The surface this binder covers is helical: a strip of nonpolar side chains, bordered by polar and charged ones. It belongs to a flagellar basal-body/hook protein C-terminal domain-containing protein from a Rhodospirillaceae bacterium.

Target sequence: MLNAIRSSVSAVQASSEALSVRADNIANVRTTARLDEVDLSPAARRAADPPDDVFRPSTPTYVSVRDGGVDVEVERREPSHRVAFDPSDPKSNEDGLVAAPNVDLAEEIVGTRQDRAMFLANLEVIRTADEMAGELLDDEA

Starting binder, 72 residues: LSEVIKRLDEAKSAEEIVETGEEVIEEVKKENPGFDVEEARKQLETLKKLVERYGMNNKKLVKVAVANILFP

Structure prediction before any mutation:
Amino acid sequence: MLNAIRSSVSAVQASSEALSVRADNIANVRTTARLDEVDLSPAARRAADPPDDVFRPSTPTYVSVRDGGVDVEVERREPSHRVAFDPSDPKSNEDGLVAAPNVDLAEEIVGTRQDRAMFLANLEVIRTADEMAGELLDDEA
Amino acid sequence: LSEVIKRLDEAKSAEEIVETGEEVIEEVKKENPGFDVEEARKQLETLKKLVERYGMNNKKLVKVAVANILFP
């Protein structure tokens, strides 16, 4: 019983973090950067830190932890950007090219729905367990 | 919608964020007639216990959680 509650609490926290990561990706789907701010080669990515104001999308991945709970590992995407043609963008170079974030909106929306399902299912587990154990949880406050 | 998010952003603590969610439930219902107020209230009460008793204190995560309850 107590281990099931701890696992579900960790799952609510993990799914909330995953939702936050995907919300940031979705909110920044059109946040372009200058090509010279984001060197897209694998070697340059390891050697350089991009400027602080360049949005970099991340991928949330659920991982199991030793006590039966879950955590979310957040990794920056590689490549973080793709080359796009947009000569009207103020960040475009002389060839009309910008760096567009490596975000697929449909994939983010699907992932968000999966994360939300985990969030709500585990929130319901906690609610049900709290009703069964109500005085014990109140005493721990 | 944007006014609700603005009020959530003004909250100073995880506890205030959940309380703000409880305060705006009826406003969300007005803009979304299919919104299940009773289910959302139960979910916010449970989230309140996570914040108070299980250490879910990160304001950003709590804002995301409240938003997912209010805007399915």

Every structure and outcome here comes from computer modelling rather than measurement. Each variant is compared with the baseline, the best design so far. Replaced residues are always the binder's, and the residues they touch are the target's.

Lys42 rests against Arg127, Lys49 forms a salt bridge with Asp130, and Met56 touches Gln13. Do Lys42 to Met, Lys49 to Arg and Met56 to Leu weaken or strengthen the predicted grip?

Result: They weaken it. Arg49 keeps the bridge and Leu56 still touches Gln13, while Met42 only grazes Arg127. These small differences offer no clear explanation.

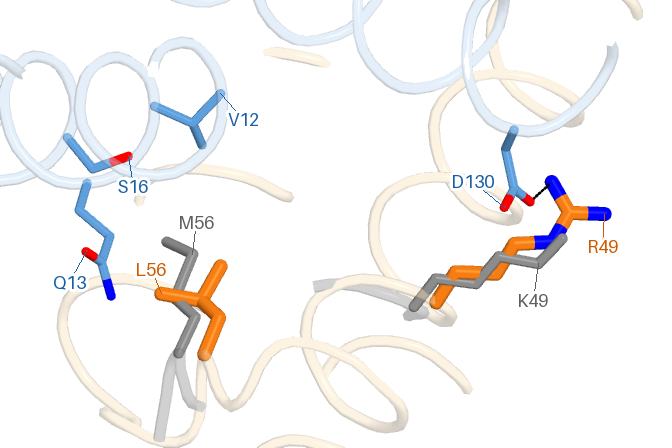
Met56 to Leu and Lys49 to Arg near Gln13 and Asp130, with old side chains gray, new ones orange and target residues blue. Here and below, any dashes link polar atoms that lie close in one sampled model; some don't hold up in repeat predictions, and the text doesn't count them.

Thr46 lies against Leu123, Ile126 and Arg127, Gly55 brushes Gln13, and Lys60 pairs with Asp24. Is predicted binding up, down or flat after Thr46 to Glu, Gly55 to Ser and Lys60 to Asn?

Result: Far down, with no reliable placement of the binder. A charge beside nonpolar residues may be costly, as may losing a flexible loop glycine.

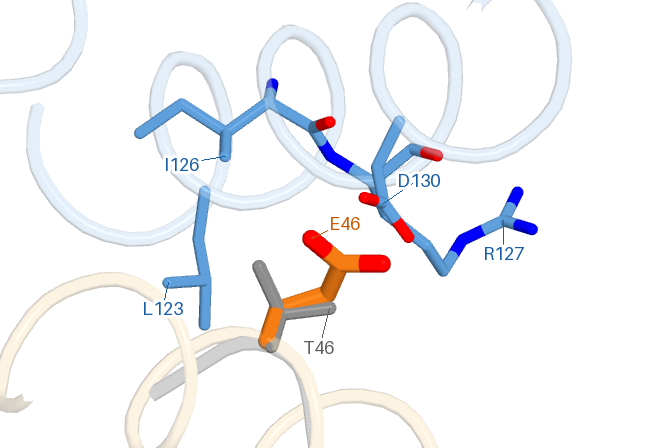
Thr46 to Glu, overlaid on the baseline pose, near Leu123, Ile126 and Arg127.

Leu50 contacts Val9, Val12 and Ile126, Gly55 brushes Gln13, and Ala65 meets Phe119. Is a variant with Leu50 to Tyr, Gly55 to Asn and Ala65 to Trp predicted to be better, worse or a tie?

Result: Far worse, with no dependable binding arrangement. The two large rings plausibly crowd the interface.

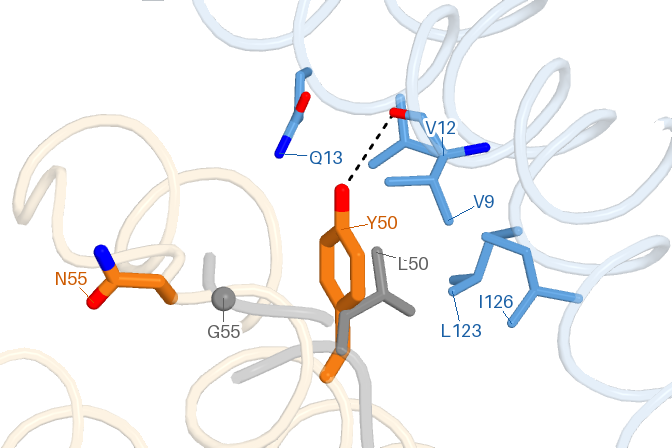
Leu50 to Tyr and Gly55 to Asn near Val9, Val12, Gln13 and Ile126.

Glu39 sits near the like-charged Glu124, and Lys60 pairs with Asp24. Are Glu39 to Ala and Lys60 to Pro a predicted upgrade?

Result: No, a downgrade. Neither new residue keeps a steady target contact. Losing the salt bridge and putting proline in a helix probably outweigh any relief from repulsion.

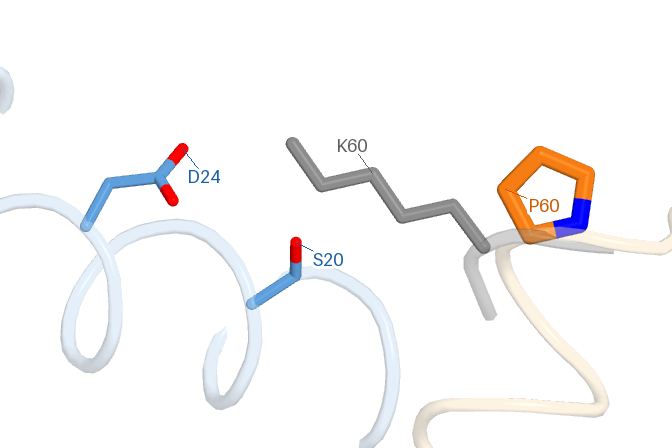
Lys60 to Pro near Ser20 and Asp24.

Lys42 leans on Arg127, and Leu50 on Val9, Val12 and Ile126. What do Lys42 to Ser and Leu50 to Val do to the modelled grip?

Result: They strengthen it, and this variant becomes the baseline. Val50 keeps Val9 and Ile126, Ser42 barely reaches Arg127, and the binder's Glu39 no longer sits close to Glu124. Less repulsion or a snugger fit could be responsible.

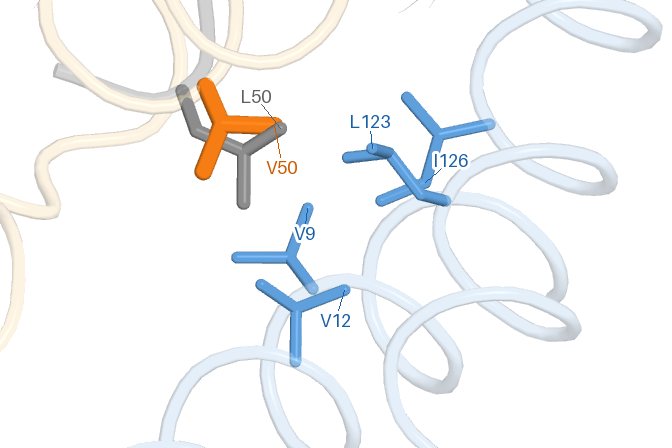
Leu50 to Val near Val9, Val12 and Ile126.

Tyr54 covers Ile5 and Val9, while Leu61 covers Ser16 and Glu17. Where does predicted binding go after Tyr54 to His and Leu61 to Ser?

Result: It stays about flat. His54 loses Ile5 but makes a backbone hydrogen bond with Gln13, and Ser61 retains only Ser16. The new bond may offset reduced packing.

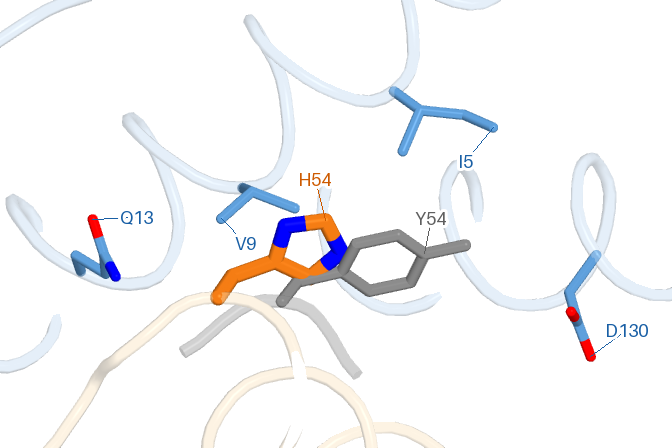
Tyr54 to His near Ile5, Val9 and Gln13.

Leu47 grazes Leu123, and Pro72 grazes Arg116. Which label suits the prediction for Leu47 to Phe with Pro72 to Val: better, worse or tie?

Result: Tie. Phe47 reaches Val12, Phe119 and Leu123, but the binder's Lys49, Val50 and Met56 each lose a packing contact. Gains and losses seem to cancel.

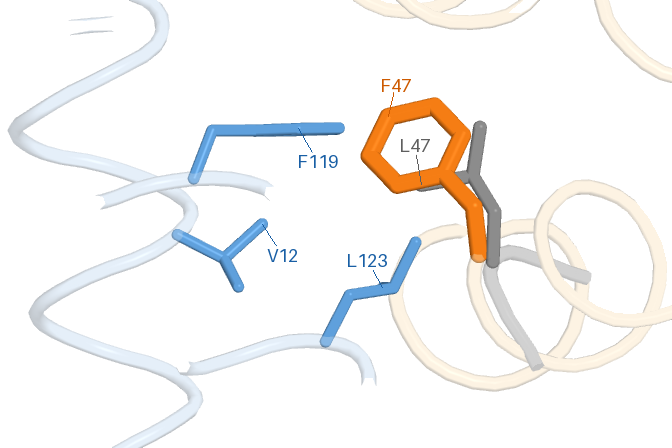
Leu47 to Phe near Val12, Phe119 and Leu123.

Val64 touches Ser16, Leu19 and Ser20. Asn68 touches Leu19 and Phe119 and hydrogen-bonds to Arg116. Are Val64 to Ile and Asn68 to Ile an upgrade in predicted binding?

Result: No, a sideways move. Ile64 keeps the same partners. Ile68 adds Leu120 and keeps the backbone bond to Arg116 but loses a second hydrogen bond, perhaps an even trade.

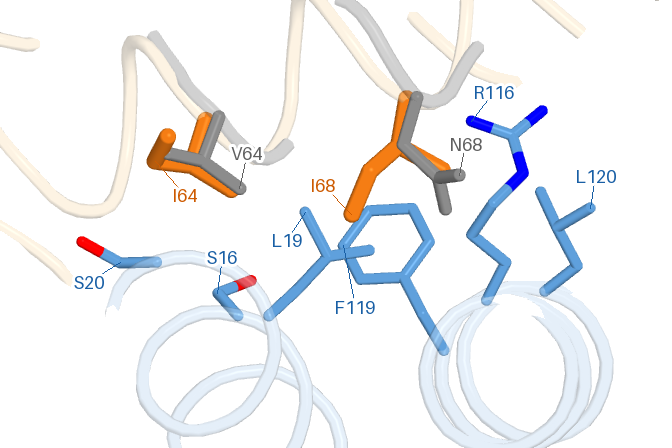
Asn68 to Ile and Val64 to Ile near Leu19, Ser20, Arg116 and Leu120.

Leu47 skims Leu123, while Phe71 and Pro72 skim Arg116. Do Leu47 to His, Phe71 to Leu and Pro72 to Ala loosen or tighten the predicted grip?

Result: They loosen it greatly, leaving the binder's position uncertain. Polar histidine may suit this nonpolar patch poorly, though the tail replacements could contribute.

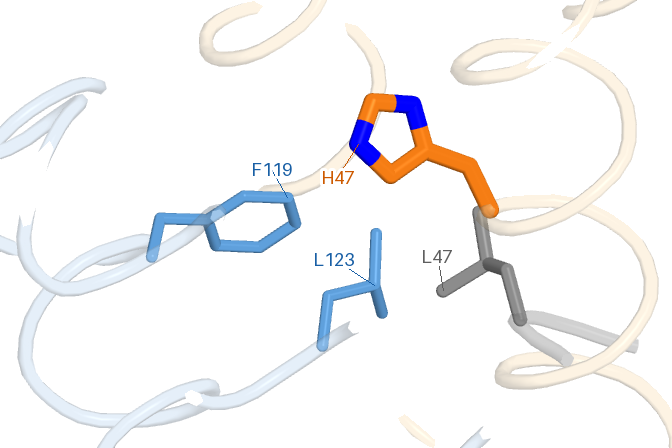
Leu47 to His near Phe119 and Leu123.

Ser42 barely reaches Arg127, and Lys60 bridges to Asp24. Up, down or flat: what is predicted after Ser42 to Met and Lys60 to Arg?

Result: Flat. Met42 makes no lasting contact, and Arg60 trades the salt bridge for a hydrogen bond to Ser20, apparently an adequate substitute.

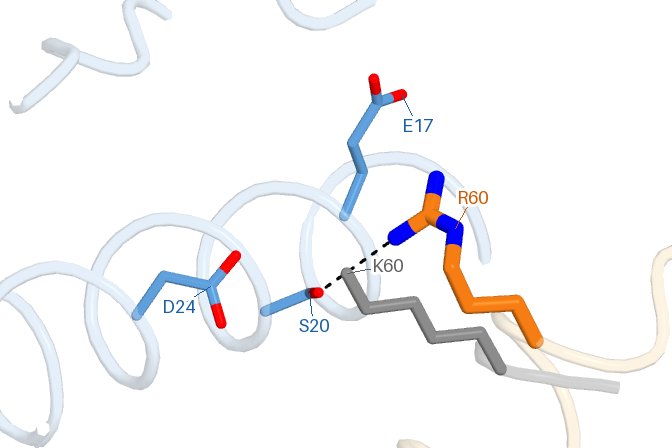
Lys60 to Arg near Ser20 and Asp24.

Tyr54 lies on Ile5 and Val9, Leu61 on Ser16 and Glu17, and Asn68 on Leu19, Arg116 and Phe119. Do Tyr54 to Phe, Leu61 to Ile and Asn68 to Phe model as better, worse or a tie?

Result: Worse. The packing partners remain, and Phe68 adds Asp115 but loses one hydrogen bond to Arg116. Its ring may be too bulky, or isoleucine may fit position 61 poorly.

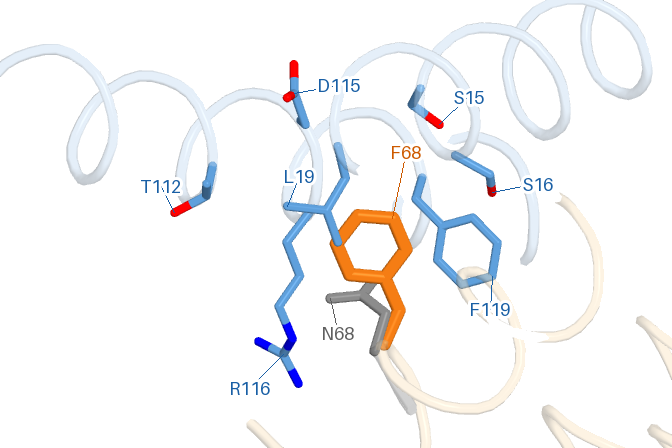
Asn68 to Phe near Leu19, Asp115, Arg116 and Phe119.

Leu47 brushes Leu123, and Asn68 sits among Leu19, Arg116 and Phe119. Do Leu47 to His and Asn68 to Asp make a predicted upgrade?

Result: No, a large downgrade, with no trustworthy complex. His47 is again a suspect, and Asp68 would bring charge among nonpolar side chains.

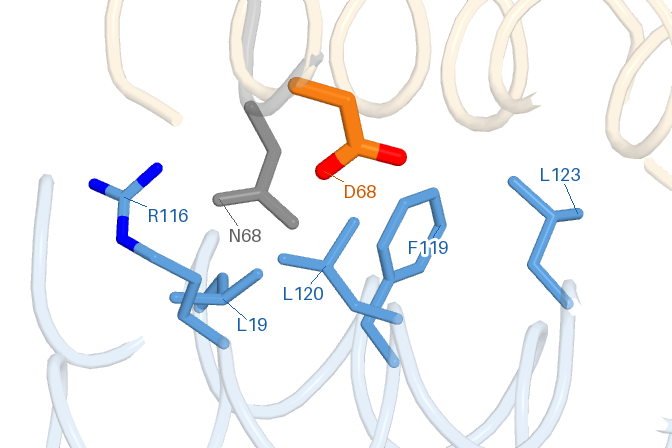
Asn68 to Asp, overlaid on the baseline pose, near Leu19, Arg116 and Phe119.

Ala65 meets Phe119, Ala67 has no steady partner, and Asn68 contacts Leu19, Arg116 and Phe119. Is the modelled grip weaker or stronger with Ala65 to Gly, Ala67 to Gln and Asn68 to Val?

Result: Stronger, and all three carry into the baseline. Val68 nestles against Arg116, Phe119 and Leu120, keeping the backbone bond, while Gly65 and Gln67 touch only lightly. The binder's Lys60 and Leu61 gain hydrogen bonds to Ser20 and Ser16, and its Ile69 reaches Leu123. Compact side chains may let this helix settle closer.

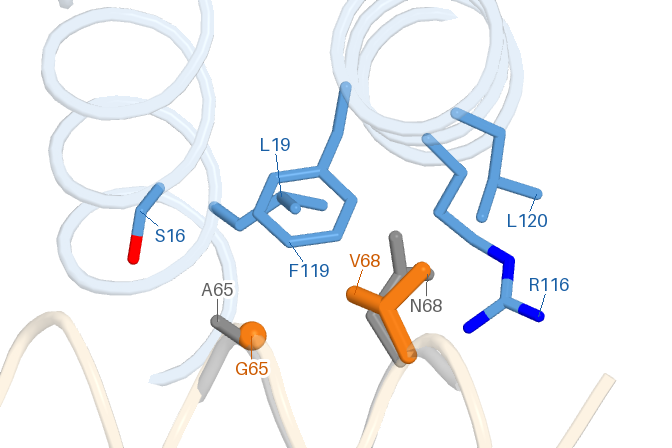
Asn68 to Val and Ala65 to Gly near Ser16, Arg116, Phe119 and Leu120.

Gln43 touches Leu123, and Ile69 touches Phe119 and Leu123. Does predicted binding rise, fall or hold after Gln43 to Leu and Ile69 to Met?

Result: It falls sharply. Leu43 keeps its contact, but Met69 only skims Phe119, Leu120 and Leu123. Flexible methionine may fill this spot less well than branched isoleucine.

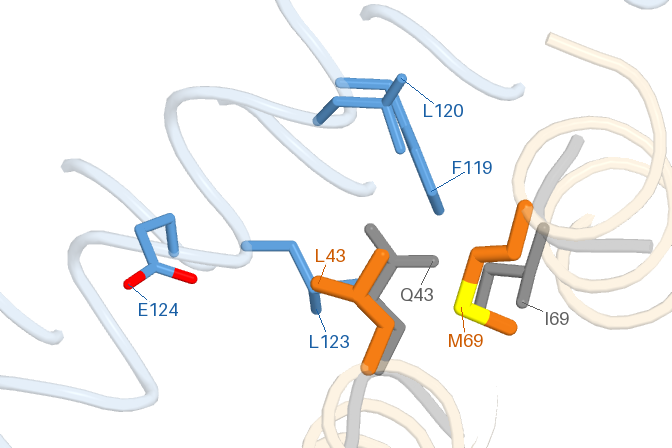
Ile69 to Met and Gln43 to Leu near Phe119, Leu120 and Leu123.

The binder's Ile5, Ser13 and Glu23 have no steady target contacts. Better, worse or tie: what is predicted for Ile5 to Val, Ser13 to Thr and Glu23 to Ala?

Result: Tie. The new residues also stay off the interface, which probably explains it.

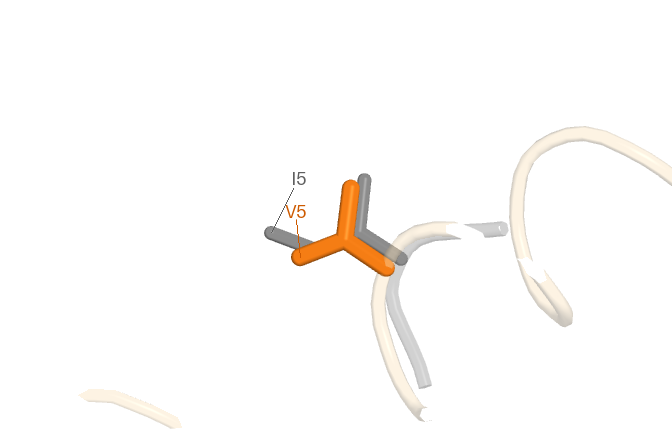
The binder's Ile5 to Val, with no target residue close enough to draw.

Leu47 now rests on Leu123, and Arg53 forms a salt bridge with Asp130. Are Leu47 to Ile and Arg53 to Leu a computed upgrade?

Result: No, a downgrade. Ile47 adds Phe119, but the binder's Ile69 loses it, and Leu53 leaves the target. The missing salt bridge is a plausible cause.

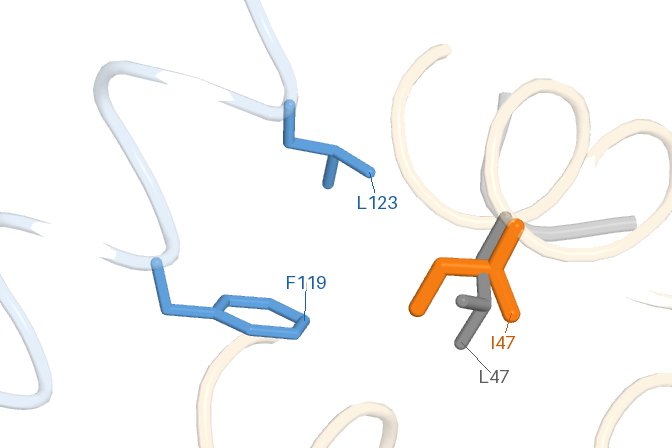
Leu47 to Ile near Phe119 and Leu123.

Lys49 pairs with Asp130, Leu61 covers Ser16 and Glu17, and Val68 meets Arg116, Phe119 and Leu120. Do Lys49 to Ile, Leu61 to Ile and Val68 to Arg weaken or strengthen the predicted hold?

Result: They weaken it. The Lys49 bridge disappears, as do the backbone bonds at 61 and 68. Arg68 also puts positive charge beside Arg116, so several causes are possible.

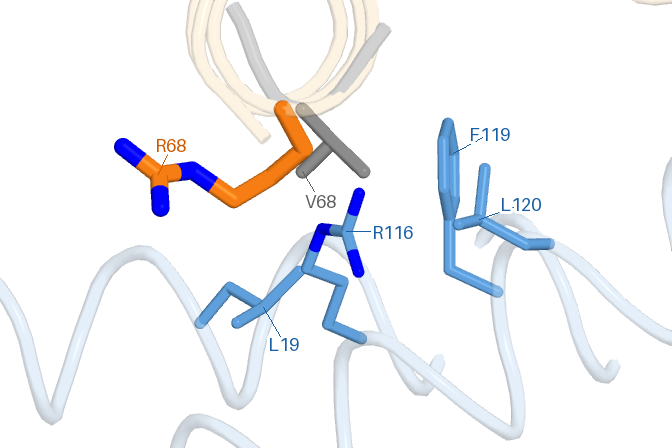
Val68 to Arg near Leu19, Arg116, Phe119 and Leu120.

Tyr54 spans Ile5 and Val9, and Val68 contacts Arg116, Phe119 and Leu120. Is predicted binding up, down or flat after Tyr54 to Leu and Val68 to Leu?

Result: Down. Leu54 loses Ile5, and Leu68 gains Leu19 but loses its backbone bond to Arg116. Other contacts slip too, suggesting the binder sits less snugly.

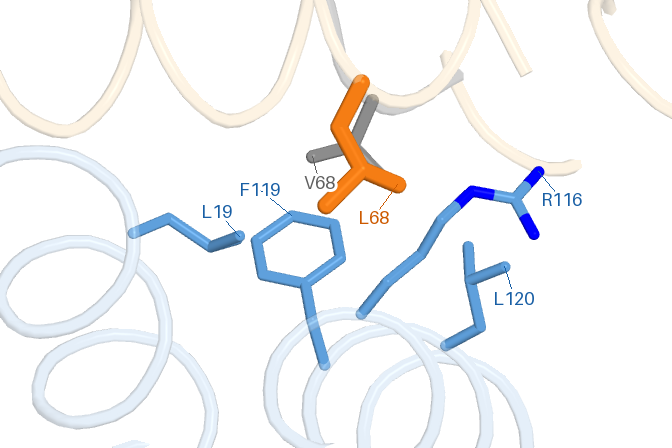
Val68 to Leu near Leu19, Arg116, Phe119 and Leu120.

The best design combines Lys42 to Ser, Leu50 to Val, Ala65 to Gly, Ala67 to Gln and Asn68 to Val. It is predicted to bind far better than the start, with a confidently modelled interface.

Its sequence: LSEVIKRLDEAKSAEEIVETGEEVIEEVKKENPGFDVEEARSQLETLKKVVERYGMNNKKLVKVGVQVILFP

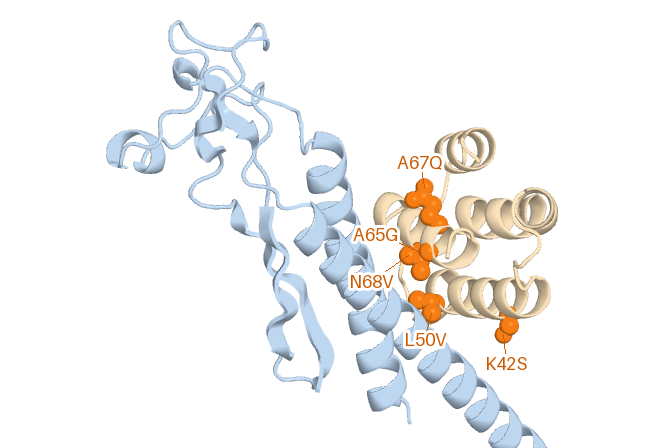
The final complex, with the target pale blue, the binder pale orange and side chains that differ from the start as orange spheres.

What does this target want? Since replacements came in groups, each preference is an inference. The predictions favor compact side chains along its nonpolar strip: the binder's Thr46 and Val50 against Ile126, Leu47 and Ile69 against Leu123, Val64 against Leu19, and Val68 against Phe119 and Leu120, with little bulk at 65. They also favor a ring at 54 over Val9 and leucine at 61 over Ser16.

Along the polar border, they favor positive residues at 49 and 53 for the target's Asp130, lysine or arginine at 60 for Ser20 or Asp24, and backbone hydrogen bonds from 68 and 71 to Arg116. They argue against charge at 46 or 68, histidine at 47, proline at 60, methionine at 69, and large rings at 50, 65 or 68.